User: The target is L-dopachrome isomerase from Flavonifractor, possibly just one domain of it, and the binder is a nanobody.

Target sequence: MPCIVMYTNVEVPKEKAEELKKALVVSWEKLPGKSERWLMTTIRDNTTMFFGGKDTPAAFVNFKILGSLGRENCEILNEEFLTDVSQVLGIQKERIFVAHDECPSWGWVKN

Starting nanobody: QVQLQESGGGLVQAGGSLRVSCAASGRPVRRLLMAWFRQAPGKEREFLAAMLLPGEKEYGDSVRGRFTISRDYAKNSVDLQLDGLRPEDTAVYYCAATSQFYDEPKEEYFDYWGQGTQVTVSS

Here is the predicted structure of the unmutated complex.
Amino acid sequence: MPCIVMYTNVEVPKEKAEELKKALVVSWEKLPGKSERWLMTTIRDNTTMFFGGKDTPAAFVNFKILGSLGRENCEILNEEFLTDVSQVLGIQKERIFVAHDECPSWGWVKN
Amino acid sequence: QVQLQESGGGLVQAGGSLRVSCAASGRPVRRLLMAWFRQAPGKEREFLAAMLLPGEKEYGDSVRGRFTISRDYAKNSVDLQLDGLRPEDTAVYYCAATSQFYDEPKEEYFDYWGQGTQVTVSS
């Protein structure tokens, strides 16, 4: 169960949100056996955010998954997601971070 | 880091049933993609069934309707119920696992394999 949770202090209009979601899905699907089937993407814009003491444009991507990706795939997604956010939102790469959480439990109607 | 041990193989007459079990150690089966394969002498390894991480089940075409995969959380195992057995089901049955998330159970995705258990179906 993969979930992309992205926070940014930048405004993300619906058109940009859809563009970003599409880019993130393309990046995710580069990994073997990964598809949008179980992927949740959430974008939280206009969030109060400070990095390095400044509130200039920044973003944080928290990728949650039931199961794992392995180190190599996580490193691929780190670069891919960082690039997607930078290109679509115009945020400097130095102010974008990606973190991975392997969730030990994931509740849903069939689990 | 994950170890798999198959059990439950043996000799059974055609039309009979058998249950094979794959006990996992090192990680809960809830956090594993687990699958069963088989290989008969001189043939390529064949996909039988998988339990995907979300809990969805997939079956190979040759066994759909006859074999049933299930999890047993108390034993930390994934079991395969083999019904309607035929002589052509004779093979070594292998359990496989990966901790990675995949939407499909391709053989090359599995990092951990058991040693196999022999199932022999006599006429």

What is the site like?

Reply: It combines the target's N-terminus, the loop from Pro32 to Trp38, the stretch around Ser68 and the C-terminal tail, all approached by the nanobody's CDR loops. Numbering is sequential along each chain, not an antibody scheme. Every structure and binding outcome here is a prediction, with no measured affinity behind it.

User: With the starting nanobody as the reference, what does p.Glu56Asp + p.Tyr109Ser do?

Reply: Predicted binding is greatly reduced, and no reliable pose emerges. In the reference, CDR2's Glu56 forms a salt bridge with target Arg37 and rests on Trp38, while CDR3's Tyr109 covers target Pro32 and Gly33. Both replacements are shorter and may fall out of reach.

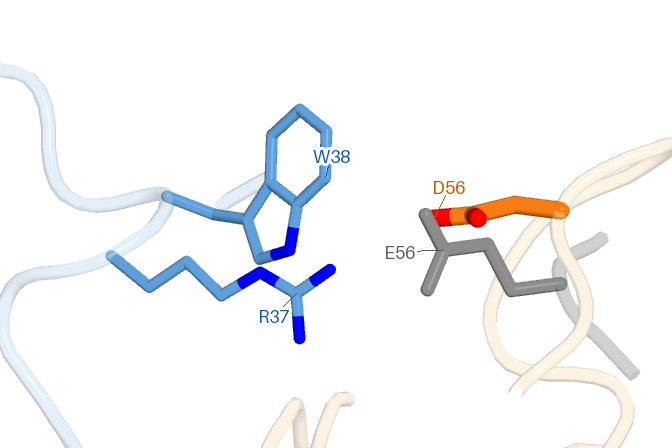
Binder p.Glu56Asp near target Arg37 and Trp38, with the old side chain gray, the new one orange and target residues blue. In every panel, a dashed line is a polar contact in that particular model; the text counts only contacts that most of the models share.

User: What about p.Asp103Tyr in CDR3?

Reply: It is predicted to be very harmful. Asp103 hydrogen-bonds to the backbone of target Gly33 and to both backbone and side chain of Ser35. The variant's placement is uncertain, but a bulky ring probably cannot replace a carboxylate against this loop.

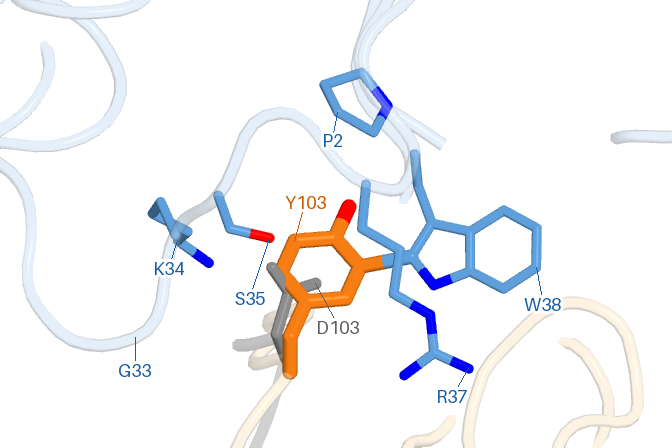
Binder p.Asp103Tyr beside target Gly33, Ser35 and Trp38.

User: And p.Arg31Gln in CDR1?

Reply: It underperforms badly in silico, without a dependable pose. Arg31 lies against target Pro104, a modest contact that does not explain so large a loss.

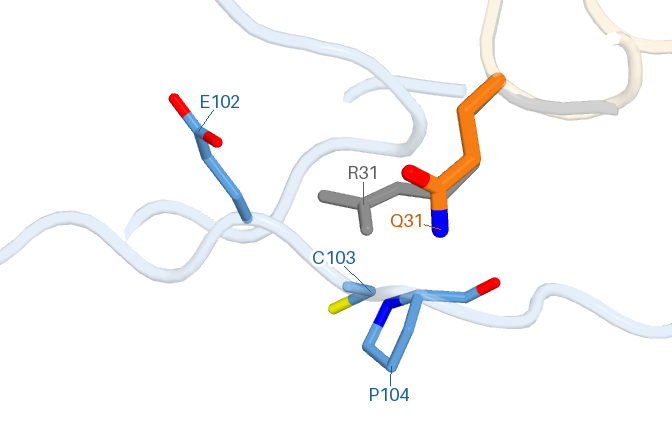
Binder p.Arg31Gln, overlaid on the reference pose, near target Glu102, Cys103 and Pro104.

User: How does p.Arg31Asn + p.Ser99Asn fare?

Reply: The pair is predicted to impair binding. Besides changing the neighbor of target Pro104, it alters CDR3's Ser99, whose backbone hydrogen-bonds to target Ser68. A larger side chain might disturb that pairing, but the pose is unresolved and neither mutation is isolated.

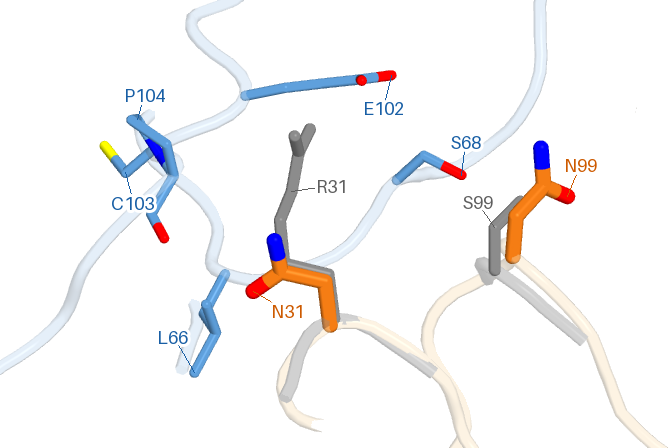
Binder p.Arg31Asn + p.Ser99Asn, overlaid on the reference pose, near target Pro104 and Ser68.

User: What happens with p.Arg30Ser?

Reply: Predicted binding is reduced. CDR1's Arg30 hydrogen-bonds to target Asn111, and serine is probably too short to do so, though the model cannot place the variant firmly.

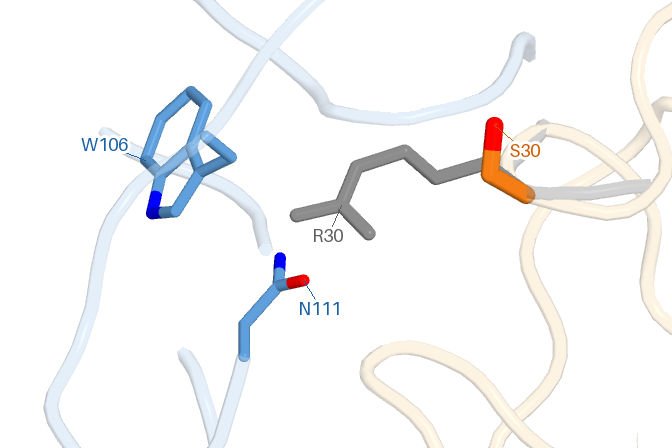
Binder p.Arg30Ser, overlaid on the reference pose, near target Trp106 and Asn111.

User: What does p.Glu56Asp + p.Asp103Ala give?

Reply: It is predicted to destabilize the complex severely, leaving no trustworthy pose. Alanine has no side-chain oxygen for target Ser35, and aspartate has less reach toward Arg37. Either could be responsible.

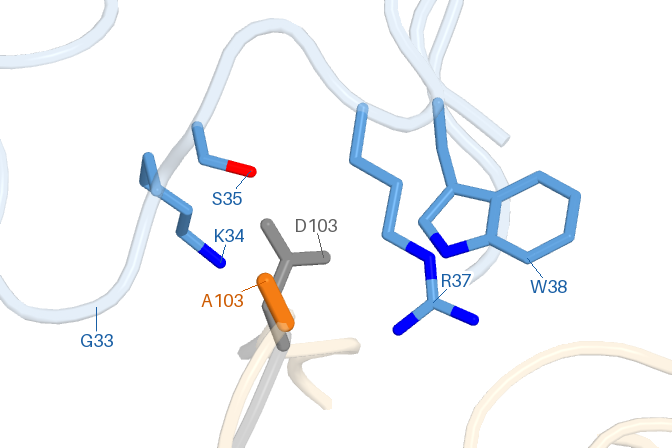
Binder p.Asp103Ala near target Gly33, Ser35 and Arg37.

User: And p.Phe101Ser + p.Tyr102Leu + p.Asp103Tyr?

Reply: Predicted binding drops sharply, with no clear pose. CDR3's Phe101 fills a pocket of target Pro2, Trp28, Lys34, Trp38 and Ile65, which serine would leave largely empty. Tyr102 covers target Pro32 and Gly33. Since p.Asp103Tyr is very harmful alone, the other mutations cannot be judged here.

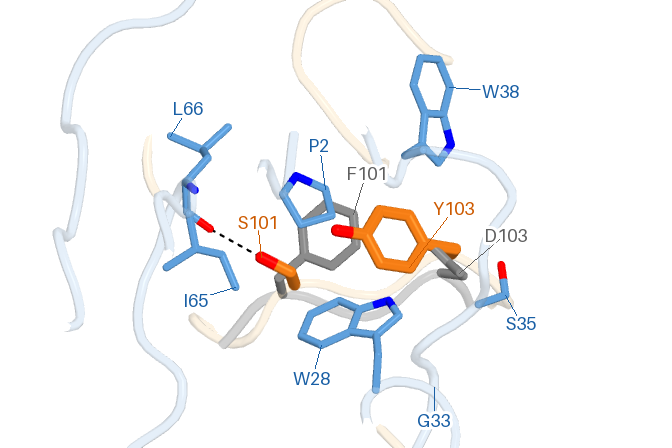
Binder p.Phe101Ser + p.Asp103Tyr amid target Pro2, Trp28, Ser35 and Trp38.

User: What about p.Phe101Ile?

Reply: This is predicted to be very harmful, and the geometry becomes uncertain. Isoleucine is hydrophobic but lacks a broad, flat ring, which the pocket lined by target Trp28 and Trp38 seems to prefer.

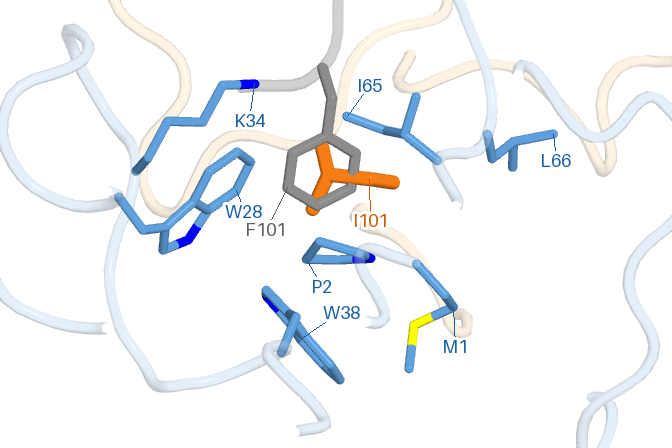
Binder p.Phe101Ile among target Pro2, Trp28, Trp38 and Ile65.

User: And p.Phe101Val?

Reply: It also underperforms heavily in silico, with no settled pose. Valine would fill even less of the pocket. Branching near the main chain might also disturb this position's backbone hydrogen bonds to target Lys34 and Ser68.

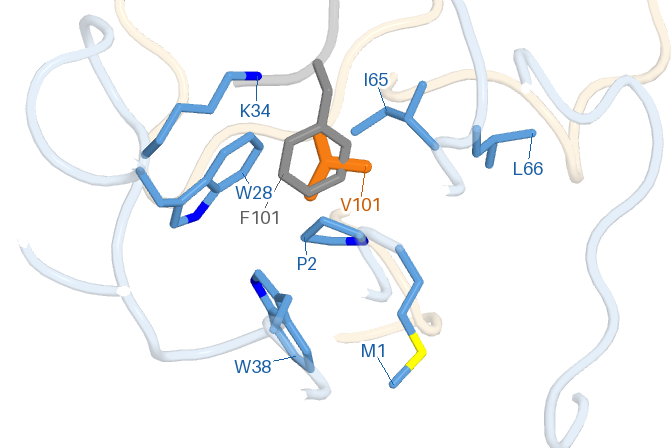
Binder p.Phe101Val among target Pro2, Trp28, Lys34 and Trp38.

User: How does p.Leu53Asn + p.Tyr102Gln do?

Reply: It is predicted to impair binding greatly, and no convincing pose forms. CDR2's Leu53 only grazes target Leu66 and Gly67, whereas Tyr102 lies on Pro32 and Gly33. Both become polar amides, probably poorer partners for these nonpolar surfaces.

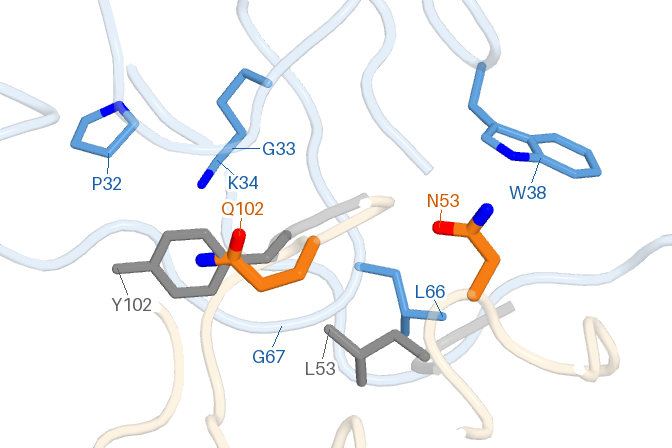
Binder p.Leu53Asn + p.Tyr102Gln near target Leu66, Gly67, Pro32 and Gly33.

User: What does p.Pro54Val in CDR2 do?

Reply: Predicted binding is improved, making this the new reference. Proline touches target Met1, Trp38 and Trp108, and valine keeps the first two. Binder Leu53 now settles against target Leu66, although binder Glu56 loses its salt bridge to Arg37. Removing proline's backbone constraint may let the loop seat better.

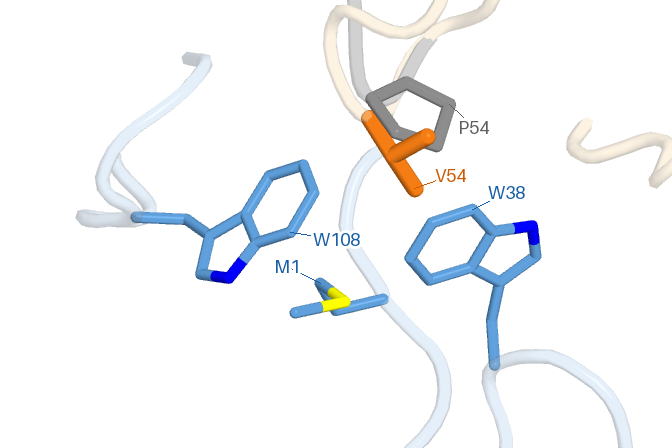
Binder p.Pro54Val beside target Met1, Trp38 and Trp108.

User: On that reference, what about p.Gln100Arg + p.Tyr102Asn?

Reply: The pair is predicted to destabilize the complex strongly, and its pose is unreliable. CDR3's Gln100 rests on target Leu69. Arginine would bring positive charge near target Lys34, while asparagine removes the ring over Pro32 and Gly33. Both are plausible causes.

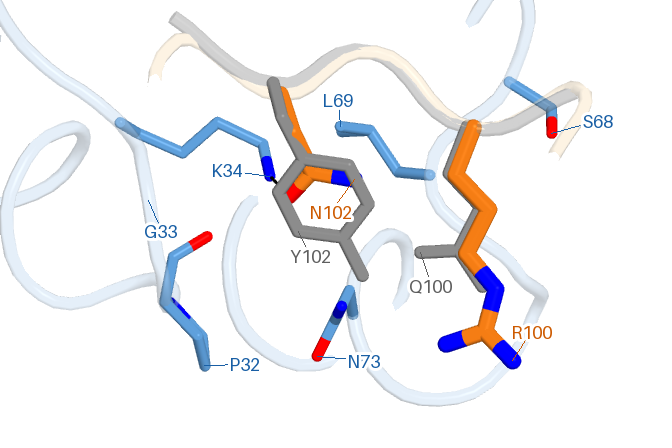
Binder p.Gln100Arg + p.Tyr102Asn near target Pro32, Lys34 and Leu69.

User: And p.Leu53Met + p.Phe101Trp?

Reply: This outperforms the reference in silico and replaces it. Trp101 keeps phenylalanine's pocket contacts and backbone hydrogen bonds while adding target Met1 and Leu66. Met53 extends its contact from target Leu66 to Gly67, and binder Asp103 gains contacts with target Arg37 and Trp38. Fuller packing probably helps, though the credit cannot be divided.

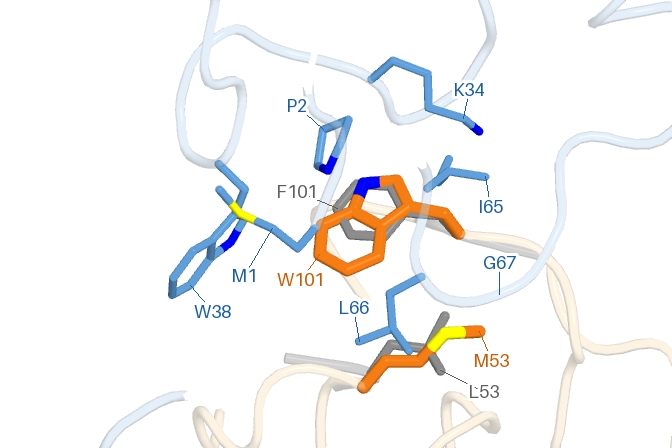
Binder p.Leu53Met + p.Phe101Trp among target Met1, Trp38, Leu66 and Gly67.

User: What follows from p.Gln100Glu + p.Glu104Met?

Reply: The pair is predicted to be helpful and is carried forward. Glu100 stays against target Leu69 and adds a salt bridge to Lys34 and a hydrogen bond to Asn73. In CDR3, Met104 brushes target Gly33, where glutamate has no stable contact by this stage. Binder Tyr73 also gains a hydrogen bond to target Asn111. The new charge pair is a plausible driver, but is not tested alone.

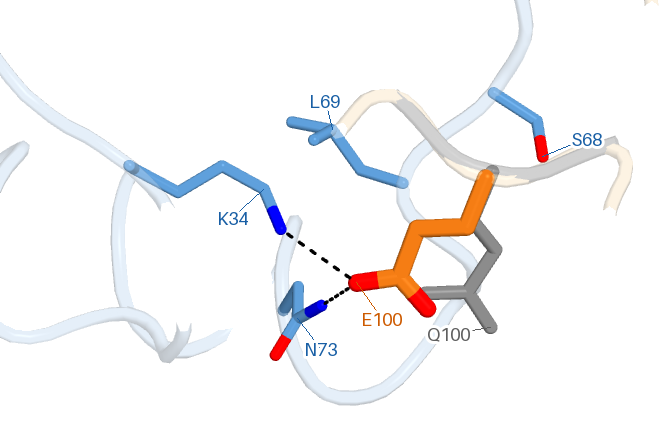
Binder p.Gln100Glu near target Lys34, Leu69 and Asn73.

User: What about p.Gly55Leu in CDR2?

Reply: Predicted binding is essentially unchanged, so the reference keeps glycine. Gly55 skims target Lys110, whereas leucine leans on Trp108. Binder Glu56 switches its salt bridge from target Lys110 to Arg37, while binder Glu58 and Arg71 lose their links to target Arg37 and Asn111, respectively. Gains and losses appear to cancel.

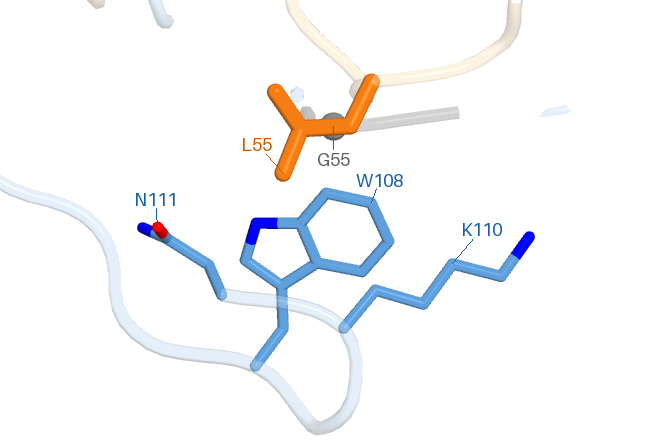
Binder p.Gly55Leu near target Trp108, Lys110 and Asn111.

User: And p.Asp103Leu + p.Tyr109Thr?

Reply: It is predicted to be very harmful, with no credible pose. Leucine resembles aspartate in shape but cannot make its side-chain hydrogen bonds to target Ser35. Threonine also removes the ring against target Gly33, so the cause may be shared.

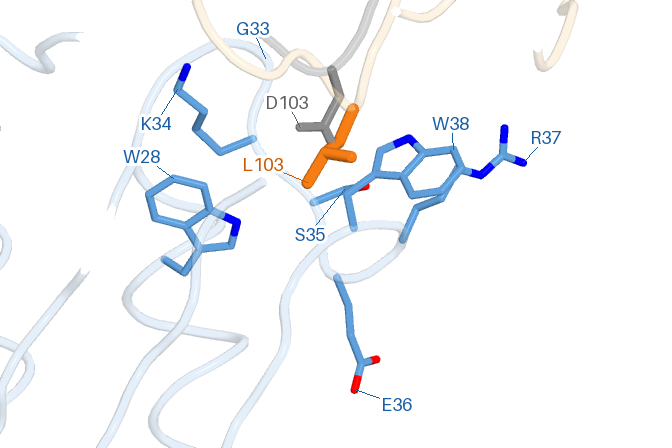
Binder p.Asp103Leu beside target Gly33, Ser35 and Trp38.

User: How does p.Arg30Phe + p.Trp101Asp fare?

Reply: Predicted binding falls steeply, and the pose is undetermined. In this reference Arg30 hardly contacts the target, just grazing Leu66, while Trp101 fills the pocket. Putting a small charged group in that mostly hydrophobic space is the likelier problem.

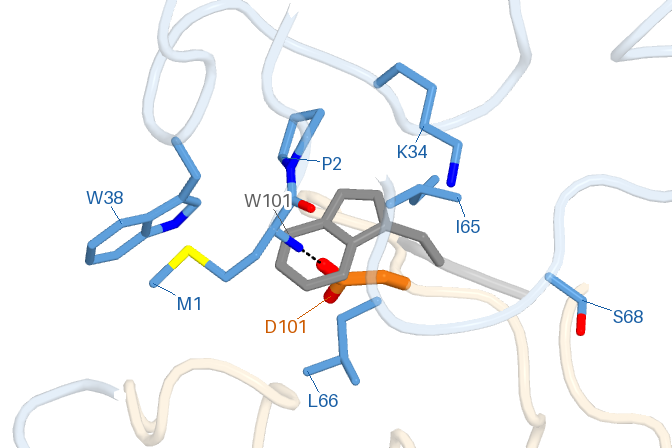
Binder p.Trp101Asp among target Met1, Pro2, Trp38 and Ile65.

User: What about p.Arg31Asn + p.Leu33Asn + p.Asp103Glu?

Reply: The combination is predicted to improve binding and becomes the reference. Glu103 keeps the hydrogen bonds to target Gly33 and Ser35 but loses one to Arg37. Asn31 still touches target Pro104, and CDR1's position 33 makes no lasting contact before or after.

Elsewhere, binder Arg27 gains a salt bridge to target Glu102, and binder Ser99 another hydrogen bond to Ser68. Binder Glu56 again trades target Lys110 for Arg37, as binder Glu58 and Arg71 lose their links. No single mutation can be credited.

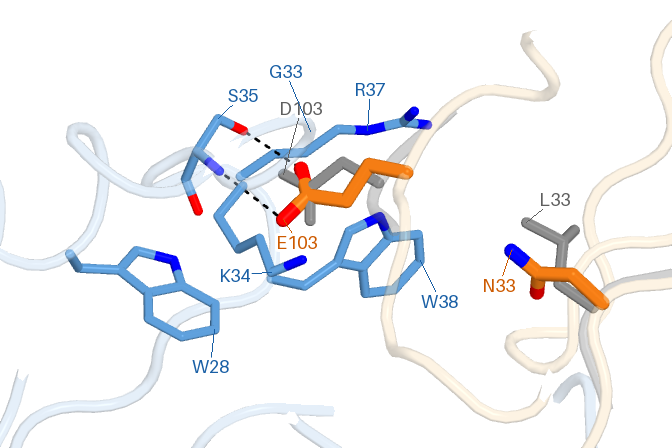
Binder p.Leu33Asn + p.Asp103Glu with target Gly33, Ser35, Arg37 and Trp38.

User: And p.Val54Phe + p.Tyr102Gln?

Reply: It underperforms by a wide margin in silico. Here Val54 touches target Met1, Trp38 and Trp108, with a backbone hydrogen bond to the last, whereas phenylalanine keeps only Trp38. Gln102 merely skims target Pro32, on which tyrosine rests. Binder Tyr109 picks up Pro32, but binder Glu56 and Met104 lose contact with target Trp38 and Gly33. An oversized ring at one position and a missing ring at the other may both contribute.

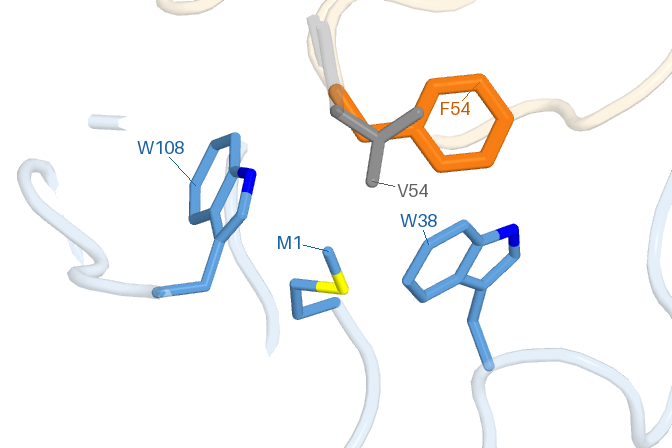
Binder p.Val54Phe beside target Met1, Trp38 and Trp108.

User: Which design is best overall?

Reply: The one carrying p.Arg31Asn + p.Leu33Asn + p.Leu53Met + p.Pro54Val + p.Gln100Glu + p.Phe101Trp + p.Asp103Glu + p.Glu104Met. It far outperforms the start in silico, with a confidently modelled interface.

Its sequence: QVQLQESGGGLVQAGGSLRVSCAASGRPVRNLNMAWFRQAPGKEREFLAAMLMVGEKEYGDSVRGRFTISRDYAKNSVDLQLDGLRPEDTAVYYCAATSEWYEMPKEEYFDYWGQGTQVTVSS

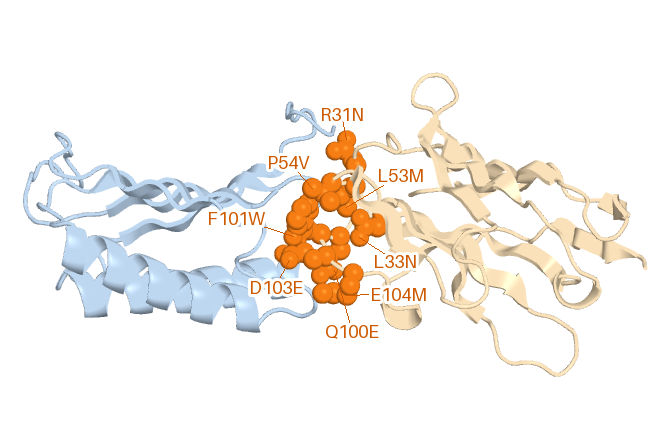
The whole final complex, with the target pale blue, the binder pale orange and side chains that differ from the start as orange spheres.

User: What does this target want from a binder?

Reply: The predictions favor a large aromatic at binder position 101, filling the pocket around target Pro2, Trp28, Trp38 and Ile65, with backbone hydrogen bonds to Lys34 and Ser68. They favor acids on either side: glutamate at 100 for target Lys34 and Asn73, and aspartate or glutamate at 103 for Ser35. Binder Tyr102 seems worth keeping over target Pro32, though it is never changed alone.

In CDR2, the favored pattern is methionine at 53 against target Leu66, a compact valine at 54 by Met1 and Trp38, and glutamate at 56 near Arg37. In CDR1, arginines at 27 and 30 reach target Glu102 and Asn111.

The clearest predicted liabilities are smaller, nonaromatic residues at 101, tyrosine at 103, serine at 30 and glutamine at 31. Evidence from combined mutations also argues against nonpolar residues at 103, aspartate at 56, arginine at 100, phenylalanine at 54 and removing the rings at 102 or 109.